# Fitting a minibinder to a mixed polar and greasy surface

This site poses a problem of mixed chemistry. Aromatic and aliphatic side chains lie among serine, asparagines, lysines and exposed backbone groups, so a binder must cover the greasy parts while replacing the hydrogen bonds that the polar parts otherwise make with water. The target is a pyridoxamine 5'-phosphate oxidase N-terminal domain-containing protein from Eubacteriales, and the binder has 93 residues. All structures and binding effects here are computed, not measured.

Target sequence: MPRLNSEIQGIFSKQDVFPVATAALDGTPNVVPMSFVKVLDEESLLIVDNFMNKTRKNLEANPVMAVSIWDLQSGKSYQIKGKTTFVDSGKIFDDARAWVVEKMPILQPKAAVILKVEKIYNCSPGPNIGQEV

Starting binder: GKRLKSLAEIREFVAQYTTEGDAFTYYVVRKPFAKFFAALRKYLEENGKSLDDADEILQDDSPEAKEIQAELDAAQEKLTALAKELGLKPKNQ

Computed backbone of the complex, before any changes:
Amino acid sequence: MPRLNSEIQGIFSKQDVFPVATAALDGTPNVVPMSFVKVLDEESLLIVDNFMNKTRKNLEANPVMAVSIWDLQSGKSYQIKGKTTFVDSGKIFDDARAWVVEKMPILQPKAAVILKVEKIYNCSPGPNIGQEV
Amino acid sequence: GKRLKSLAEIREFVAQYTTEGDAFTYYVVRKPFAKFFAALRKYLEENGKSLDDADEILQDDSPEAKEIQAELDAAQEKLTALAKELGLKPKNQ
Repeated sequence: MPRLNSEIQGIFSKQDVFPVATAALDGTPNVVPMSFVKVLDEESLLIVDNFMNKTRKNLEANPVMAVSIWDLQSGKSYQIKGKTTFVDSGKIFDDARAWVVEKMPILQPKAAVILKVEKIYNCSPGPNIGQEV
Repeated sequence: GKRLKSLAEIREFVAQYTTEGDAFTYYVVRKPFAKFFAALRKYLEENGKSLDDADEILQDDSPEAKEIQAELDAAQEKLTALAKELGLKPKNQ
């Protein structure tokens, strides 16, 4: 089971906008920019559903997601893939809502999406491009 | 335009320009509304209140509340001007 190491967690803390990819069952891709994405723990990401539309439709039918991260200063980049679940009540959701509302009080999160990490791929320049981490 | 008198009305106003990816909405809205939210938060904290009390302040006639309402009016004007500059159209137009 791959883990989000300190370097990857550091990139998440510095990056403001995250491409978030999902797919329909027929393979049609969807990618949208999101700003409320963070590390939940070493095995999971939290993504907030503020305005999901096609993304939510895809995830309800096909609960897979990929997230792209990069740090231009270090040249490091990764693709994080995993399976998702929706949470719309309880502590995880309440904390996610508080985090979003603290940054922008007029947002009203509908749910938290938990991505359980299954694969991490190296997207950095060099001999290990495309390799699983 | 219509003066916004509640957080719900502000959300509806902003929602006219929302997209599925929240990054664009967040960054487009954040700057025009920064002064308003700073003033609102300061007032709420100084008076032992929370965001649940914000609508009362947005509808109050006191001089302090009117200053906060003026910041909201300015934020609304800035977002409208930014949307026009960027060629953004409200969803229902």

Initially, the binder's first two helices cover the target's M104–I106 loop, while the binder loop between them reaches target P33–F36 and N50–T55. Mutations always refer to the binder, and each variant is built on and compared with the current lead, at first the starting design.

## Variant 1

R11->D + E20->Q + D22->E is predicted to impair binding. No reliable bound arrangement emerges. In the lead, binder R11 hydrogen-bonds to the backbone of target P105, E20 forms a salt bridge with target K54, and D22 hydrogen-bonds to target S35 and N50. Charge reversal, neutralization or added length could each be responsible.

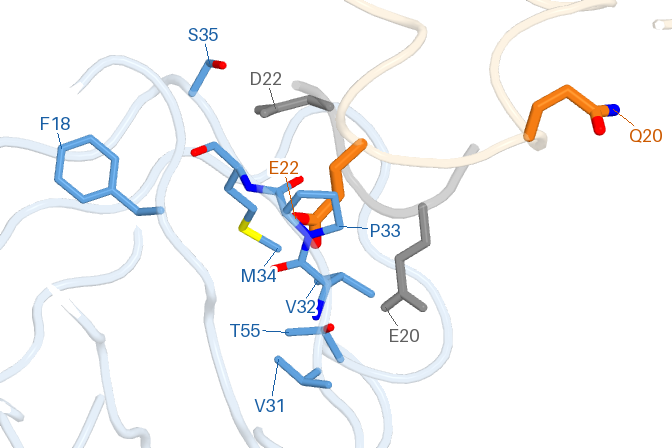
E20->Q and D22->E overlaid on the earlier pose near target V32–S35 and T55, with old side chains gray, new ones orange and target residues blue. The close-ups each come from a single predicted structure, whose polar contacts are dashed; some don't hold up in repeat predictions, and the text doesn't count them.

## Variant 2

D22->M + T25->F + R30->V is inferior by the score, and its placement is uncertain. Methionine cannot reproduce the aspartate's side-chain hydrogen bonds, phenylalanine adds bulk where threonine meets target F51, and valine shortens the reach toward target M104. Their effects cannot be separated.

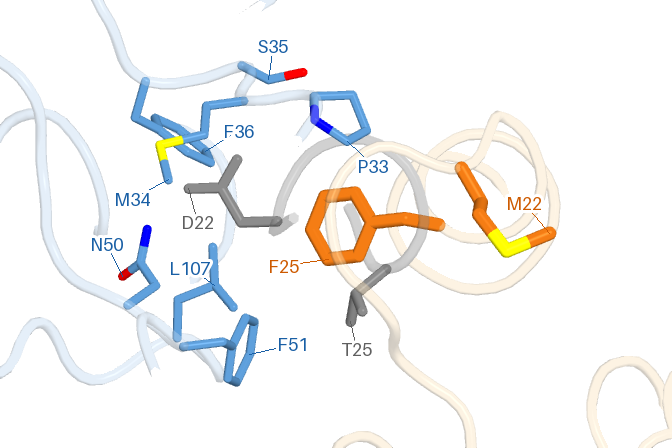
D22->M and T25->F overlaid on the earlier pose near target S35, N50 and F51.

## Variant 3

Y26->H + R30->I leaves predicted binding about the same. Tyrosine rests against target F36 and M104, whereas histidine only grazes target S35 and M104. Isoleucine keeps the contact with target M104 and adds I106, perhaps compensating. The lead is retained.

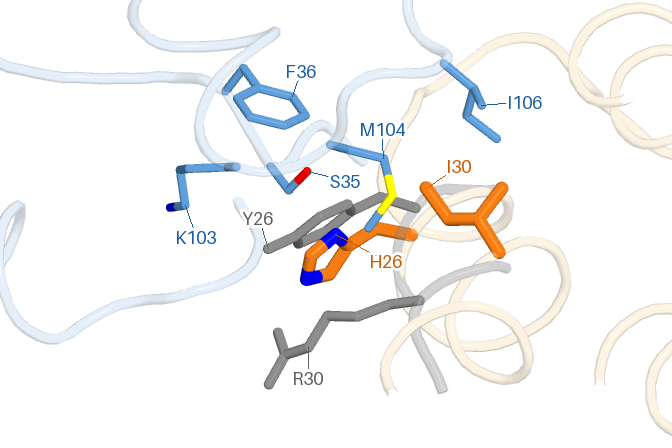
Y26->H and R30->I near target S35, F36, M104 and I106.

## Variant 4

D22->N + A54->L brings neither a predicted gain nor a loss. Asparagine gives up the aspartate's hydrogen bonds and merely brushes target P33, while binder position 54 has no stable target contact before or after. The contacts do not explain this tolerance, and the lead stays.

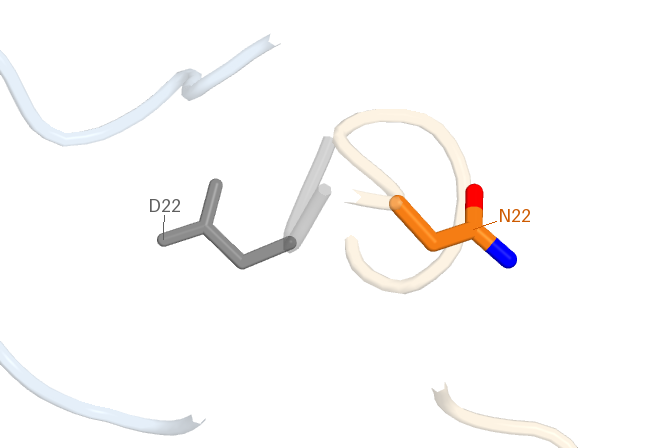
D22->N with the old binder overlaid on the new pose, and no target residue close enough to draw.

## Variant 5

T19->S + E20->D + Q59->K is predicted to improve binding and becomes the current lead. The shorter aspartate loses the salt bridge to target K54 but still hydrogen-bonds to the target's N53–T55 backbone and to T55 itself. A carboxylate suits such a cluster of donors, and a shorter one has less flexibility to surrender. Still, credit cannot be assigned: binder position 19 continues to graze target F51, and 59 makes no steady contact.

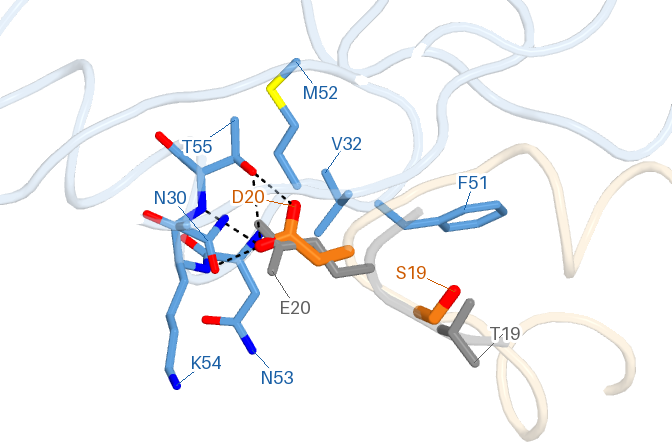
E20->D and T19->S beside target V32 and F51–T55.

## Variant 6

V14->M + A23->W gives a predicted loss, with no dependable pose. Binder V14 rests on target I106, and A23 nestles against target V17, P33, M34 and S35. Both replacements are larger, so crowding is plausible at either position.

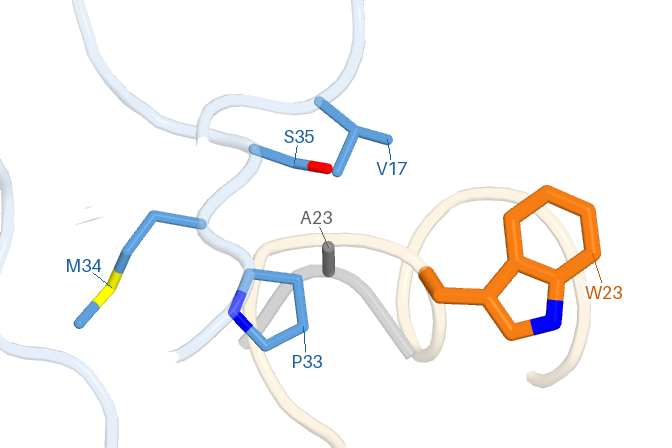
A23->W overlaid on the earlier pose near target V17 and P33–S35.

## Variant 7

D22->N alone is inferior by the score. The model cannot place this binder confidently. An amide is a weaker acceptor than a carboxylate, which may matter beside target S35 and N50. Yet variant 4 tolerates the same mutation, so the cost seems to depend on the surrounding sequence.

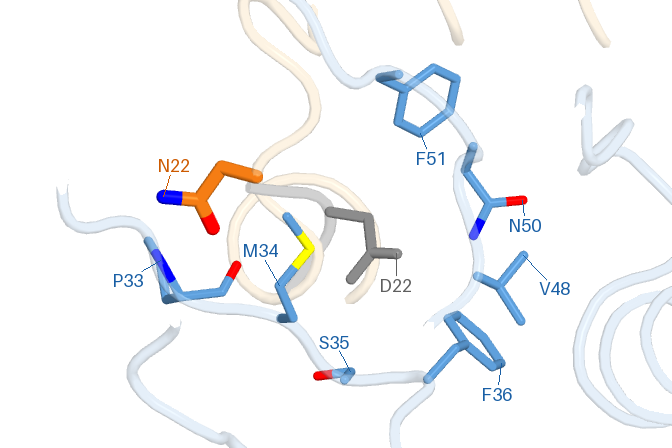
D22->N overlaid on the earlier pose near target S35, F36, N50 and F51.

## Variant 8

A23->L is predicted to impair binding, leaving the pose unresolved. Alanine's methyl group fits against target V17 and P33–S35 while its backbone hydrogen-bonds to that of target P33. Leucine probably needs too much room to allow this close approach.

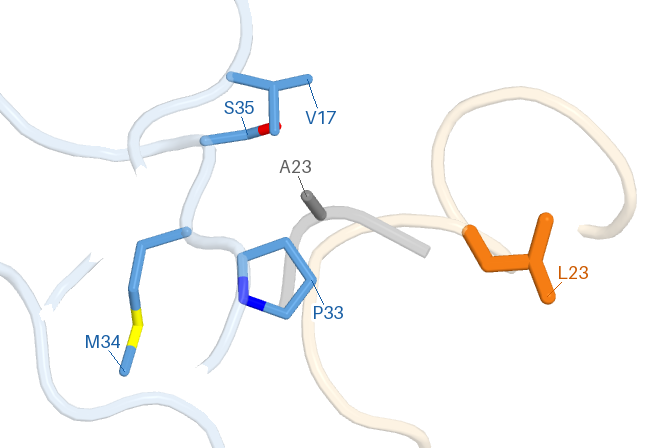
A23->L overlaid on the earlier pose near target V17 and P33–S35.

## Variant 9

With D22->E comes a predicted loss and no trustworthy pose. The charge is preserved, but an extra methylene likely moves the carboxylate out of register with target S35 and N50. Even a conservative substitution changes geometry.

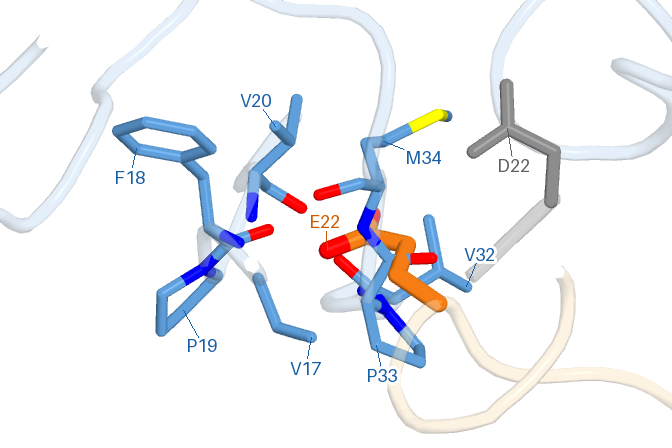
D22->E overlaid on the earlier pose near target V17–V20 and V32–M34.

## Variant 10

D22->F + A23->G + R41->D is far inferior by the score, without a convincing bound arrangement. It removes the carboxylate facing target N50 and the methyl facing target V17. It also turns binder R41, a salt-bridge partner of target E102, into a potentially repulsive acid. Any of these could contribute.

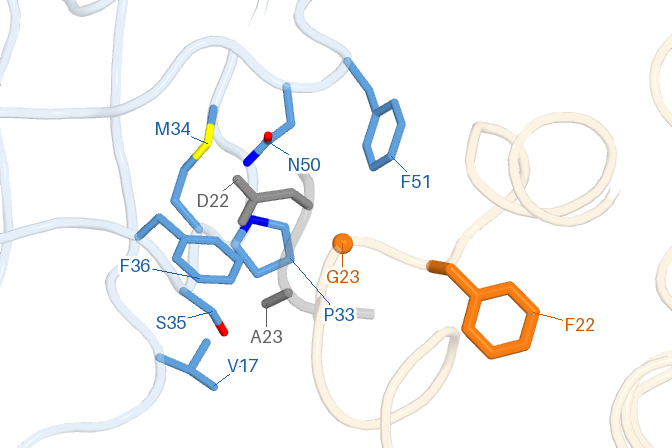
D22->F and A23->G overlaid on the earlier pose near target V17, P33–F36 and N50.

## Variant 11

R11->F makes no appreciable difference to predicted binding and is not kept. Arginine touches target I106 and hydrogen-bonds to the target's P105 backbone; phenylalanine instead lies against target F51, L107 and Q108. New packing apparently offsets the lost hydrogen bond.

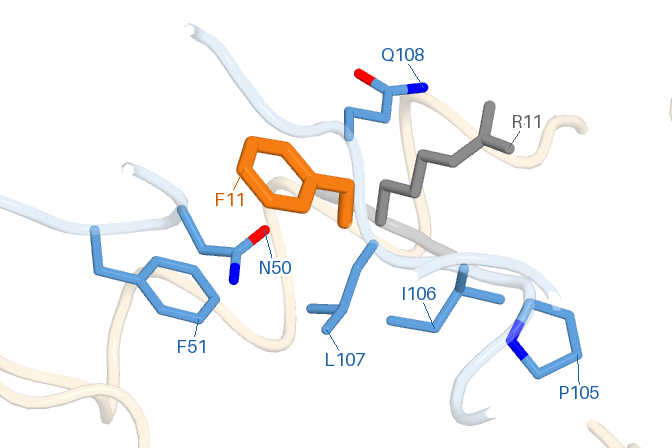
R11->F near target F51 and P105–Q108.

## Variant 12

R11->M + D20->A + G21->K is predicted to impair binding, and no firm pose is found. Alanine cannot accept the aspartate's hydrogen bonds from target N53–T55, and lysine adds bulk where glycine skims target V32–M34. Since binder position 11 tolerates phenylalanine, the loop mutations are the likelier, though unproven, culprits.

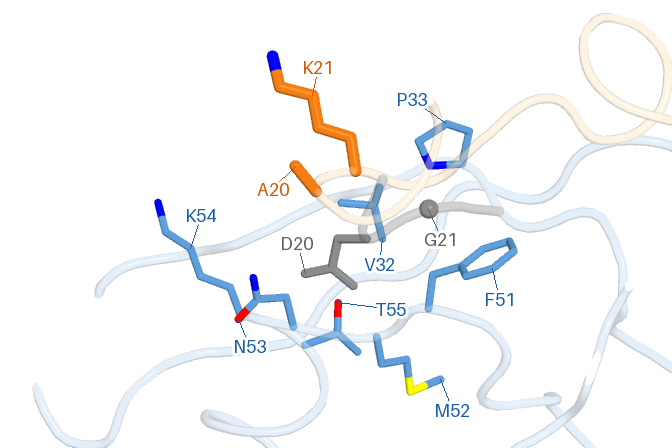
D20->A and G21->K overlaid on the earlier pose near target V32, P33 and F51–T55.

## Variant 13

F37->L yields a predicted gain and becomes the current lead. Phenylalanine contacts target P105 and I106; leucine contacts target M104 and P105. Meanwhile, binder R11 picks up target L107, and binder V29 loses target M104. A smaller hydrophobic side chain may let this greasy loop settle more comfortably against the binder.

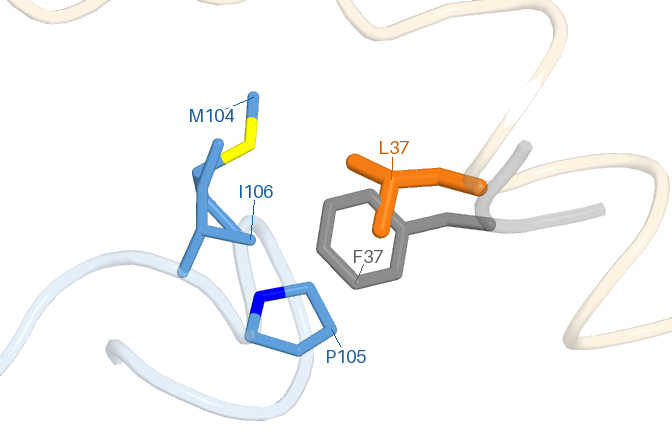
F37->L against target M104, P105 and I106.

## Variant 14

A23->P + L37->E produces a large predicted loss, with the binder's position left uncertain. Proline lacks the backbone NH that alanine can offer target P33. Glutamate brings a charge to target M104 and P105, where burial is probably costly. Neither effect is isolated.

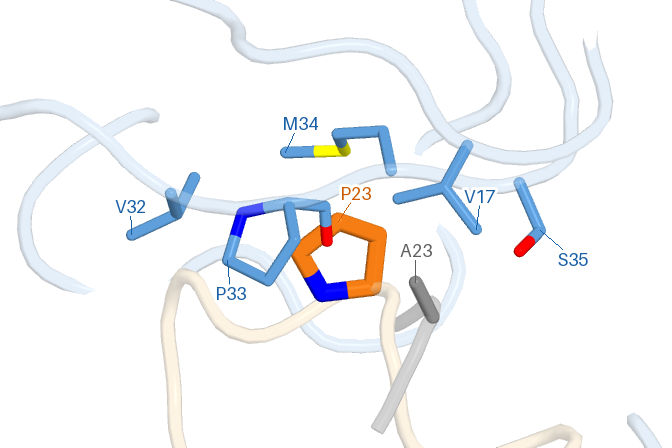
A23->P overlaid on the earlier pose near target V17 and V32–S35.

## Variant 15

D22->G + Y26->E is far superior by the score and becomes the current lead. Glycine only skims target V32 and P33, while glutamate takes over hydrogen bonding to target S35 and N50. It also keeps tyrosine's contacts with target F36 and M104 and adds F51 and L107.

The pose shifts: binder R11 reaches target V101, V14 reaches target F51, and the A15 backbone hydrogen-bonds to target K110. In effect, the carboxylate moves from the binder's loop to its second helix. Earlier replacements of D22 introduce no such substitute, which may explain the contrast, but the credit belongs to the pair.

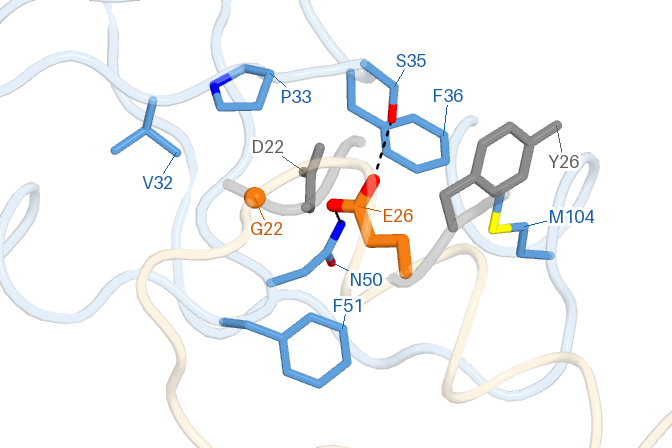
Y26->E and D22->G near target P33, S35, F36, N50, F51 and M104.

## Variant 16

T18->G is predicted to impair binding greatly. Threonine rests on target N53, whereas glycine only grazes target F51. Binder V14 loses target F51, and the backbones of binder A15 and Y17 lose their hydrogen bonds to target K110. Despite some new contacts elsewhere, the flexible glycine seems to unsettle this stretch.

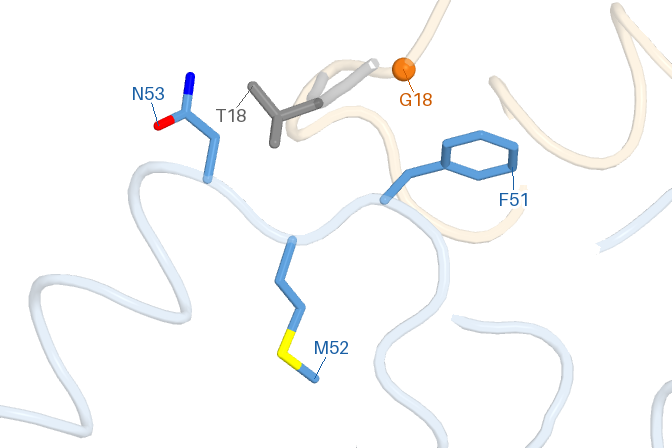
T18->G beside target F51, M52 and N53.

## Variant 17

L51->I + T80->E brings a large predicted loss. Isoleucine touches target P105 just as leucine does, and binder position 80 has no lasting target contact in either form. The contacts offer no explanation; disturbed packing within the binder is one possibility.

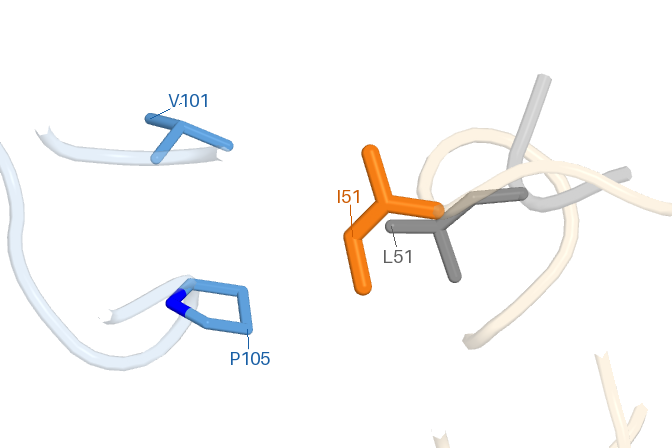
L51->I near target V101 and P105.

## Variant 18

G22->F is far inferior by the score. The ring gains packing on target V32, but binder A15 and Y17 lose their hydrogen bonds to target K110, D20 loses packing on target N53, and binder K91 approaches the like-charged target K110. Bulk here probably pushes the loop out of position.

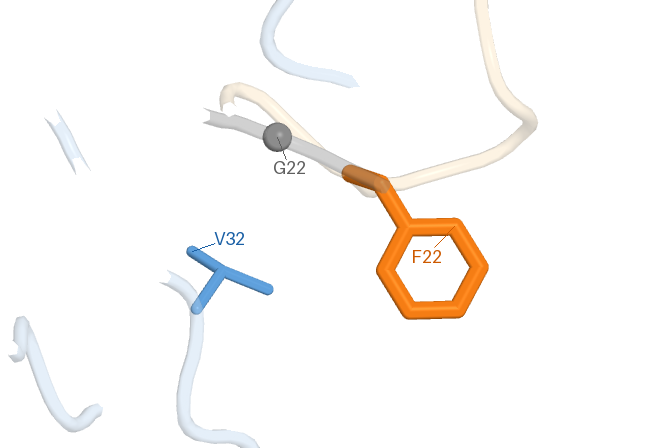
G22->F near target V32, with the old binder overlaid on the new pose.

## What the target asks of a binder

The best design is variant 15, carrying T19->S + E20->D + D22->G + Y26->E + F37->L + Q59->K. It shows a large predicted gain over the start, with a confidently modelled interface.

Final binder: GKRLKSLAEIREFVAQYTSDGGAFTEYVVRKPFAKFLAALRKYLEENGKSLDDADEILKDDSPEAKEIQAELDAAQEKLTALAKELGLKPKNQ

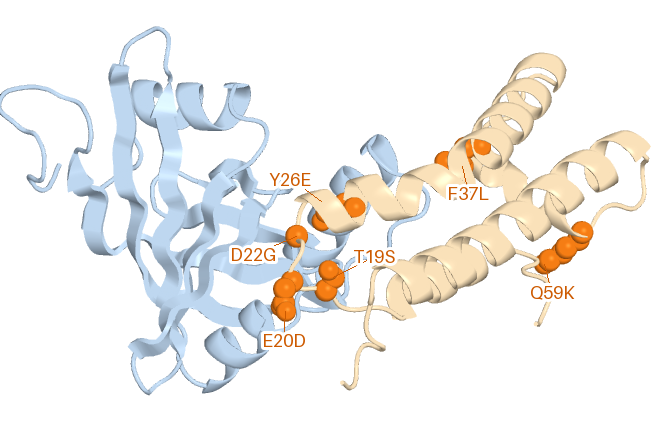
The final complex, with the target pale blue, the binder pale orange and side chains that differ from the start as orange spheres.

The predictions favor two well-placed binder carboxylates: D20 at target N53 and K54, where the final pose includes a salt bridge, and E26 at target S35 and N50, accompanied by glycine at binder position 22. They favor alanine at binder position 23, close to the target's P33 backbone, and threonine at 18, which appears to support the nearby backbone bonds to target K110.

The greasy regions are covered by hydrophobic binder side chains: I10, V14 and F33 on target I106, V14 and V29 on target F51, and L37 and L51 on target P105. Leucine is preferred to phenylalanine at binder position 37, while position 11 accepts arginine or phenylalanine in the earlier pose.

The predictions disfavor bulk at binder positions 22 and 23, glycine at 18, and generally leaving target S35 and N50 without a carboxylate partner. Less certainly, because these mutations occur only in combination, they argue against acids at binder positions 37 and 41 and against removing the acid at 20.